# Substitutions in a nanobody modelled against a DNA alkylation repair protein

Target, a DNA alkylation repair protein: MKNTCFINNWDLVDCSAQHIVGAYLLTRNRDPIYRLARSKKIWERRISIMSTFYFIKRNEFDDTLNLSETLKQDPEDLIHKAVGWMLREIGNRNIATEETFLKIHYQDMPRTMLRYAIGKFPEDKRQAYLKGKI

Starting nanobody, numbered sequentially along the chain: QVQLQESGGGLVQAGGSLRLSCKASGIIYGINMGTWYRQAPGKERELVALIITEDLTFTVDSVKGRFTISRDNVQNTVYLEMNNLKPEDTAVYYCNALFVEVRRAYWGQGTQVTVSS

Here is the predicted structure of the unmutated complex.
């Protein structure tokens, strides 16, 4: 568990999701994060998807993709940004996996979510996704 | 000013019980995530237990079945009930409380638990 999770500042919310919840669940039943993703409380839904960053760093992408499919229907910008960020982190490690998801979903993803997910793609590729030309 | 105050530590014989409390003051919001850590001399701080909701709590394997984390939303307090204490549970126990409304986590100053044989 990283020492940065013990600093009293704003980024501790996201750090706590991955380094407390994600770390705990790495080798355990992960049903709790799926329950959090259905919560009426936005922060619990953000904790659910941000917890999967711990798994992404260990090349486990399935929980992120499953949660992203559910959460692309979420009405909140804070959730769109978190999902997009986690998809980008998958792509940083395995671009083919991210693009398989995007090819299915990019046209009906919230635009902020898509913009976050493709943020490190080359500009011509980013524009192809944004304009619906994939 | 937000303050977390731990209490309930002390000296106890092996097999005994203690209940630690971590009360938040100076904030109008309830605790969203409560966590207990401990640190024995010369060791790294380690997670002990975590509560997100009344139905979603976690404890580490070394204390499973002996320690229970709970929360009282009226008192804005997180508890750690410690039963069947062992000398290896001797440590300073720290609580951490996350408040989403202000996007910050706060630490208490710690409470000493000493378990004698």
């Amino acid at each position: 568990m990283k020492n940065t999770c013990f600093i009293n500042n704003w980024d501790l919310v996201d750090c706590s999701a991955q380094h407390i919840v994600g770390a705990y669940l790495l080798t355990r039943n992960r049903d709790p994060i799926y329950r959090l993703a259905r919560s009426k409380k936005i922060w619990e839904r953000r904790i659910s998807i941000m917890s999967t960053f711990y798994f992404i760093k260990r090349n486990e992408f399935d929980d992120t993709l499953n949660l992203s499919e559910t959460l692309k229907q979420d009405p909140e910008d804070l959730i769109h940004k978190a999902v997009g960020w986690m998809l980008r982190e998958i792509g940083n490690r395995n671009i083919a996996t991210e693009e398989t998801f995007l090819k299915i979903h990019y046209q009906d993803m919230p635009r902020t979510m898509l913009r976050y997910a493709i943020g490190k793609f080359p500009e011509d590729k980013r524009q192809a996704y944004l304009k619906g030309k994939i | 000013q937000v303050q977390l105050q731990e209490s309930g530590g002390g000296l106890v014989q092996a097999g005994g019980s203690l209940r630690l409390s971590c009360k938040a003051s100076g904030i109008i919001y309830g605790i969203n995530m409560g966590t207990w850590y401990r640190q024995a001399p010369g060791k790294e701080r380690e997670l002990v237990a975590l509560i997100i909701t009344e139905d979603l709590t976690f404890t580490v394997d070394s204390v499973k079945g002996r320690f229970t984390i709970s929360r009282d939303n009226v008192q804005n307090t997180v508890y750690l009930e410690m039963n069947n204490l062992k000398p290896e549970d001797t440590a300073v126990y720290y609580c951490n409380a996350l408040f989403v409304e202000v996007r910050r986590a706060y630490w208490g100053q710690g409470t000493q638990v000493t378990v004698s044989s």

All structures and outcomes were computed, and none was measured in an experiment.

1. The CDR2 substitution p.Leu56Phe was predicted to be neutral. The ring kept leucine's contacts with target Pro32 and Leu36 and added Val21. Losses elsewhere, including a hydrogen bond from the binder's Thr59 backbone to target Tyr24, may have offset this gain. The starting design remained the template, the best design so far and the basis of the next mutant.

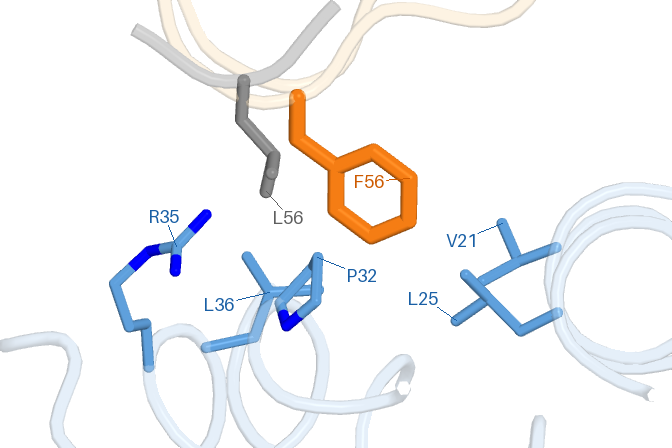
Substitution p.Leu56Phe near target Val21, Pro32 and Leu36, with the old side chain gray, the new one orange and target residues blue. In every panel, a dashed line is a polar contact in that particular model; the discussion ignores those that don't recur across predictions.

2. Combining p.Leu50Pro in CDR2 with p.Tyr106Arg in CDR3 left predicted binding essentially unchanged. Proline, like leucine, lay against Ile20 on a target helix, while neither side chain at binder position 106 made a lasting contact. The template was retained.

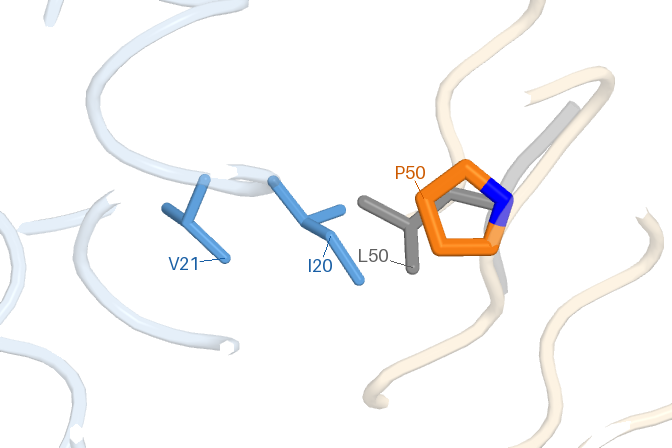
Substitution p.Leu50Pro beside target Ile20 and Val21.

3. The mutant carrying p.Asn32Val, p.Leu50Thr, p.Asp55Lys and p.Arg103Phe was a far poorer predicted binder and was discarded. The original residues, spread over all three CDRs, had met target Trp43, Ile20, Arg35 (faintly) and Trp10, respectively. Lysine might have repelled Arg35, but the mutant could not be placed reliably on the target, so the cause remained unresolved.

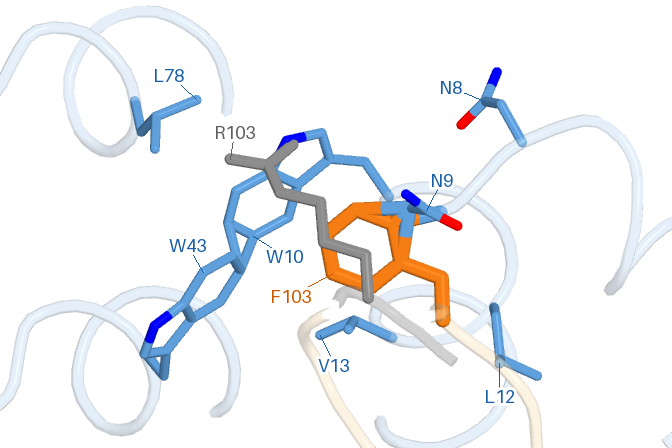
Substitution p.Arg103Phe with target residues including Asn9, Trp10 and Trp43.

4. Together, p.Asp55Tyr, p.Leu56Phe and p.Thr57Arg in CDR2 and p.Leu98Met in CDR3 were predicted to boost binding. Tyr55 rested against target Arg35, which aspartate had only grazed, and Phe56 again added target Val21. Met98 exchanged target Val13 for Leu12 and Trp43, while binder position 57 still had no steady partner. Broader packing plausibly helped, although no single substitution could be credited. This mutant became the template.

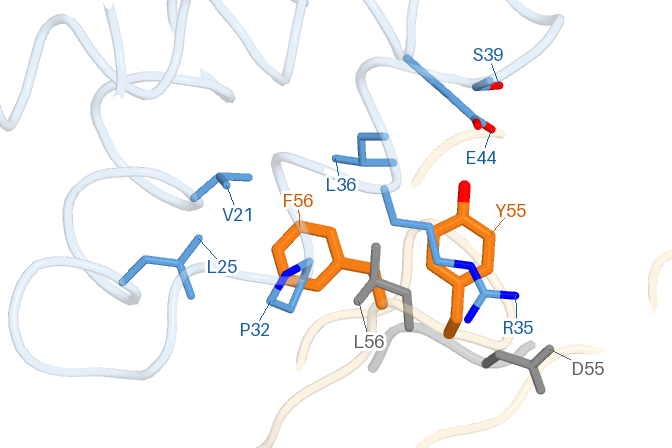
Substitutions p.Leu56Phe and p.Asp55Tyr near target Val21, Pro32, Arg35 and Leu36.

5. With p.Thr59Ile in CDR2, the modelled interface deteriorated. Both side chains only skimmed target Tyr24, while binder Phe58 gained target Ile20 and binder Phe56 lost target Leu36. These shifts did not clearly explain the decline, and Thr59 was kept.

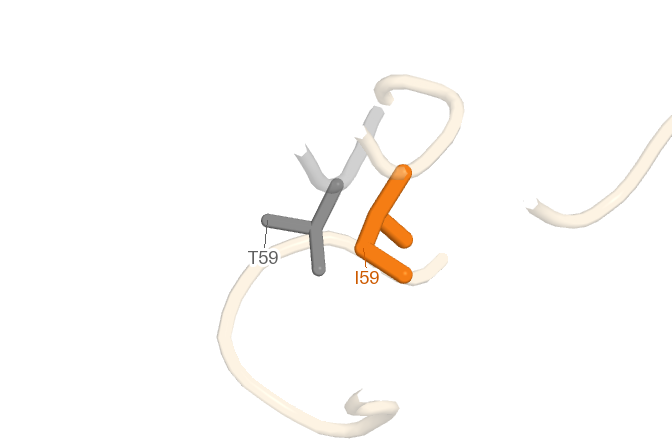
Substitution p.Thr59Ile, with no target residue near enough to be drawn.

6. The pair p.Leu50Tyr and p.Arg103Ala was predicted to be strongly deleterious and was dropped. Leucine had contacted target Ile20 and arginine target Asn9, but no dependable arrangement emerged for the mutant. A bulky ring may have crowded the Ile20 helix, though its effect was not separated from that of the alanine.

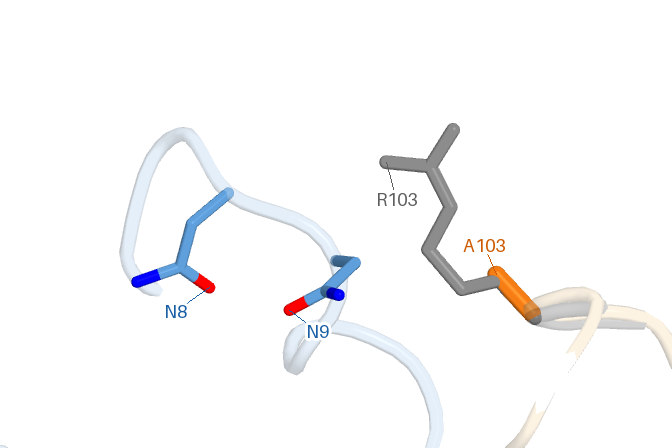
Substitution p.Arg103Ala near target Asn8 and Asn9, with the mutant laid onto the template's pose.

7. Two CDR3 substitutions, p.Met98Ile and p.Arg103Gly, made little difference to predicted binding. Isoleucine kept target Leu12 but lost Trp43, and glycine only brushed target Asn9 and Leu12. Binder Val100 perhaps compensated, gaining a contact with target Val13 and a backbone hydrogen bond to Asn9. Neither substitution was adopted.

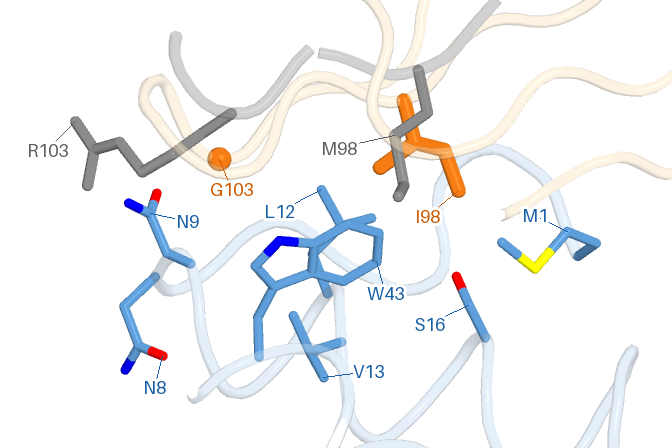
Substitutions p.Met98Ile and p.Arg103Gly near target Asn9, Leu12, Val13 and Trp43.

8. The substitution p.Thr59Asp was neutral in the prediction. Aspartate, like threonine, made only marginal contact with target Tyr24, so this peripheral position appeared to tolerate a negative charge. The template stood.

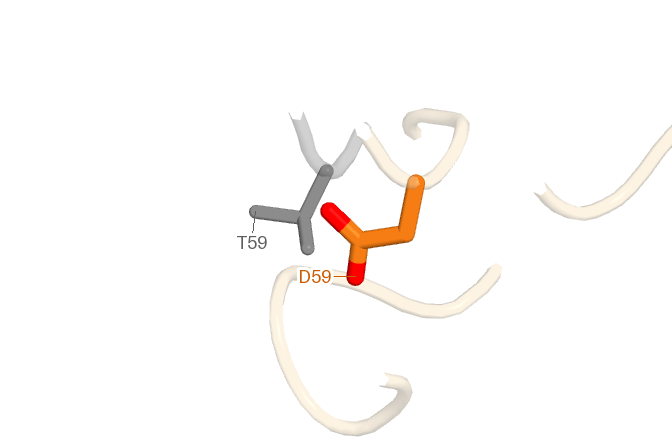
Substitution p.Thr59Asp, with no target residue within drawing range.

9. Introducing p.Tyr55Glu gave a predicted binder comparable to the template. Despite its complementary charge, glutamate scarcely reached target Arg35, against which tyrosine had rested. Tyr55 was kept, although its contact seemed dispensable in this background.

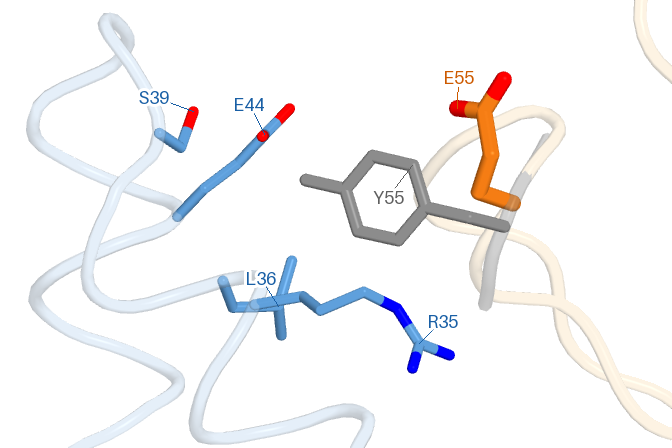
Substitution p.Tyr55Glu near target Arg35 and Leu36.

10. On its own, p.Arg103Gly had no appreciable effect on predicted binding. Arginine's packing against target Asn9 gave way to hydrogen bonds from the backbones of binder Gly103 and Val100 to the same residue. The main chain could apparently substitute for the long side chain here. The template was unchanged.

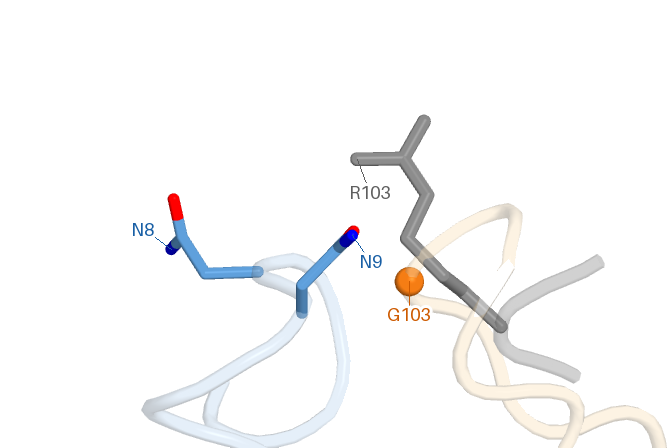
Substitution p.Arg103Gly beside target Asn8 and Asn9.

11. Four CDR2 substitutions, p.Leu50Trp, p.Tyr55Gly, p.Phe58Tyr and p.Thr59Val, were together predicted to diminish binding. Tryptophan extended beyond target Ile20 to Val21 and Tyr24, and Tyr58 preserved phenylalanine's contact with Tyr24. However, Gly55 gave up nearly all contact with target Arg35, and Val59 lost threonine's slight touch on Tyr24. The larger footprint at binder position 50 thus did not ensure a better design, and the mutant was set aside.

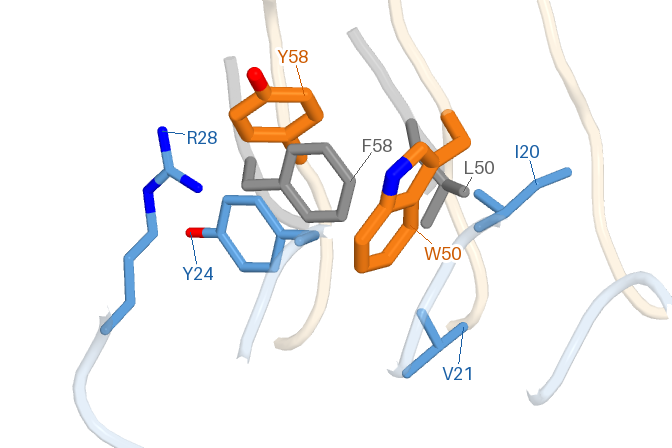
Substitutions p.Leu50Trp and p.Phe58Tyr near target Ile20, Val21 and Tyr24.

12. The p.Leu50Asn mutant was a better predicted binder. Asparagine still contacted target Ile20, but the neighboring rings shifted: binder Phe58 gained Ile20, and binder Phe56 gained target Tyr24 while losing Leu36. The compact polar residue may have let these rings settle against the helix. Size alone seemed an insufficient explanation, since proline had brought no gain in mutant 2. Asn50 entered the template.

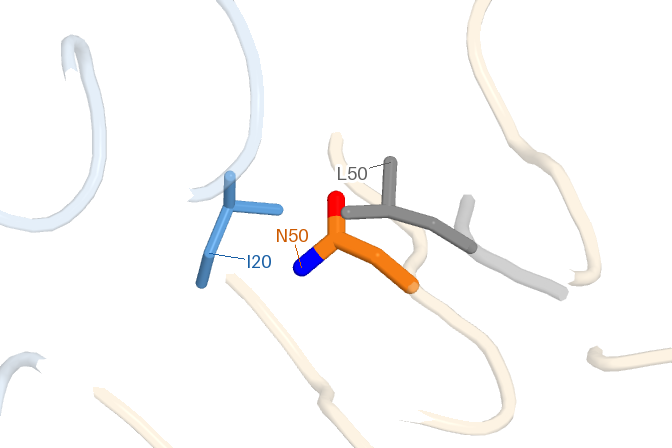
Substitution p.Leu50Asn beside target Ile20.

13. When p.Phe58Asn in CDR2 was combined with p.Ala105Asn in CDR3, the modelled interface deteriorated sharply. Asn58 retained target Tyr24 but lost Ile20, whereas Asn105 added target Phe6 to alanine's contact with Leu12. Both substitutions put polar amides against hydrophobic groups, and either could have been costly. Neither was carried forward.

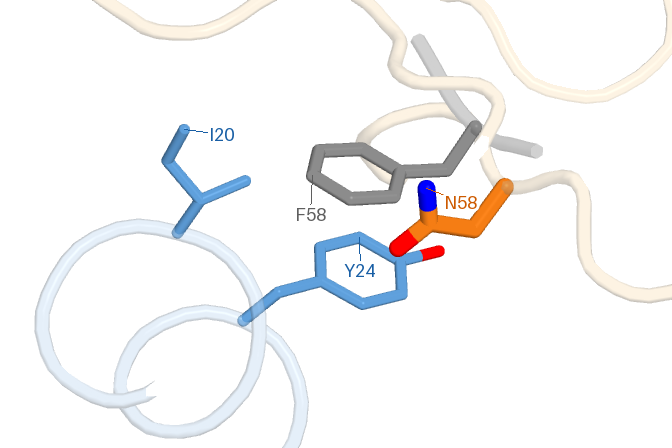
Substitution p.Phe58Asn near target Ile20 and Tyr24.

14. A much poorer predicted binder resulted from p.Ile52Leu, p.Tyr55Asp, p.Met98Phe and p.Arg103Gly. In CDR2, Leu52 kept target Ile47 but lost Trp43, and Asp55 traded packing against target Arg35 and Leu36 for a faint touch on Arg35. In CDR3, Phe98 kept target Val13 but exchanged Trp43 for Leu12, while Gly103 lost a backbone hydrogen bond to target Asn9 and packing against Asn9 and Trp10. Since Gly103 had been tolerated earlier, the two lost Trp43 contacts offered a plausible, unproven explanation. The template was retained.

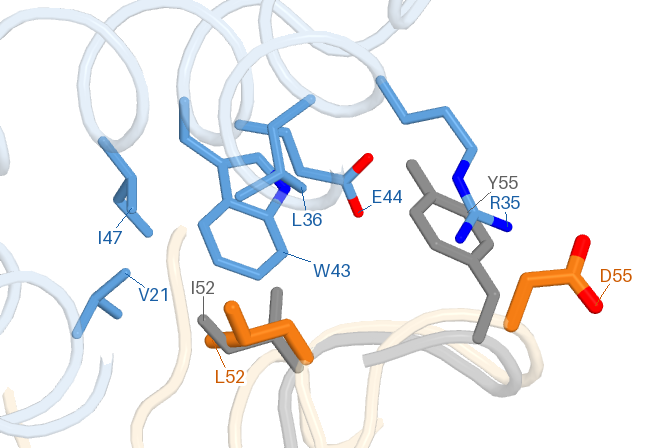
Substitutions p.Ile52Leu and p.Tyr55Asp near target Arg35, Leu36, Trp43 and Ile47.

15. The combination of p.Asn32Leu, p.Tyr55Ser, p.Val100Tyr and p.Arg103Phe was predicted to diminish binding greatly. In CDR1, Leu32 added target Val13 and Ile47 to asparagine's contact with Trp43, and in CDR3, Tyr100 met Trp43 as valine had. Ser55 replaced packing against target Arg35 and Leu36 with a backbone hydrogen bond to Arg35. Phe103 left target Asn9 and Trp10 for Val13, and binder Phe56 lost target Tyr24. The losses may have outweighed the new hydrophobic contacts, and the mutant was discarded.

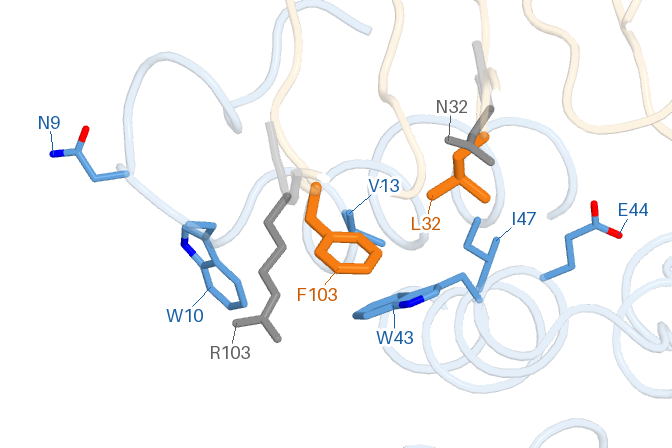
Substitutions p.Arg103Phe and p.Asn32Leu near target Asn9, Trp10, Val13, Trp43 and Ile47.

16. With p.Asn32Phe and p.Thr59Asp, the modelled interface improved. Where asparagine had reached only target Trp43, phenylalanine lay against Trp43, Glu44 and Ile47. Asp59 stayed at the fringe of target Tyr24. Binder Leu47 gained target Ile20, while binder Arg103 and Ala105 lost packing against target Asn9, Trp10 and Leu12. Because p.Thr59Asp alone had been neutral on an earlier template, the ring's broader cover of the helix was the likelier source of the gain. Both substitutions were adopted.

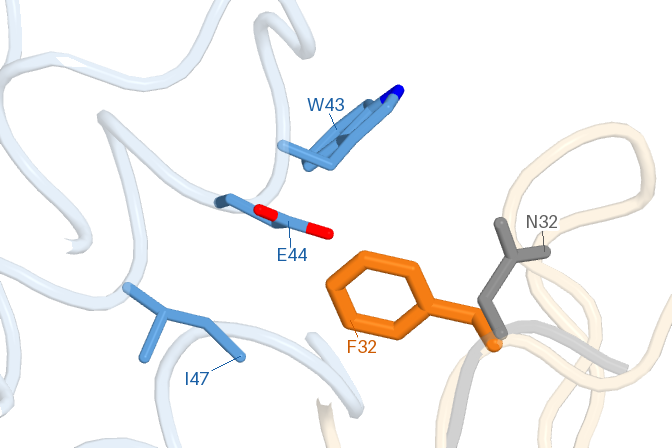
Substitution p.Asn32Phe beside target Trp43, Glu44 and Ile47.

Mutant 16 was the best design overall, a far better predicted binder than the starting nanobody, with a confidently modelled interface. It carried p.Asn32Phe, p.Leu50Asn, p.Asp55Tyr, p.Leu56Phe, p.Thr57Arg, p.Thr59Asp and p.Leu98Met.

Final sequence: QVQLQESGGGLVQAGGSLRLSCKASGIIYGIFMGTWYRQAPGKERELVANIITEYFRFDVDSVKGRFTISRDNVQNTVYLEMNNLKPEDTAVYYCNAMFVEVRRAYWGQGTQVTVSS

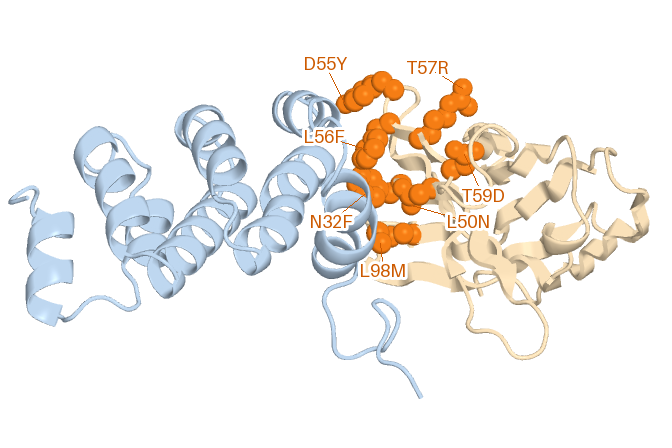
The final complex, with the target pale blue, the binder pale orange and side chains that differ from the start shown as orange spheres.

The predictions favored aromatic and aliphatic cover of the target's helices. Binder Phe32, Ile52, Val100 and Arg103 gathered around the target patch formed by Trp43 and Ile47. The rings of binder Phe56 and Phe58 together covered target Ile20, Val21, Tyr24, Leu25 and Pro32, with compact, polar Asn50 preferred beside them. Binder Tyr55 lay against target Arg35 and Leu36, although glutamate had been tolerated there, and flexible Met98 met target Leu12 and Val13. At the edges, binder Trp107 contacted target Phe6, and binder Asp61 and Glu44 formed salt bridges with target Arg28 and Lys2, respectively. These framework residues were never varied.

The predictions disfavored isoleucine at binder position 59, where threonine or aspartate served. Mutants with a large aromatic at binder position 50, phenylalanine at 103, asparagines at 58 and 105, or reduced cover of target Trp43 by both 52 and 98 also fared poorly, but each carried several substitutions, so these warnings applied to combinations and remained tentative for any one residue.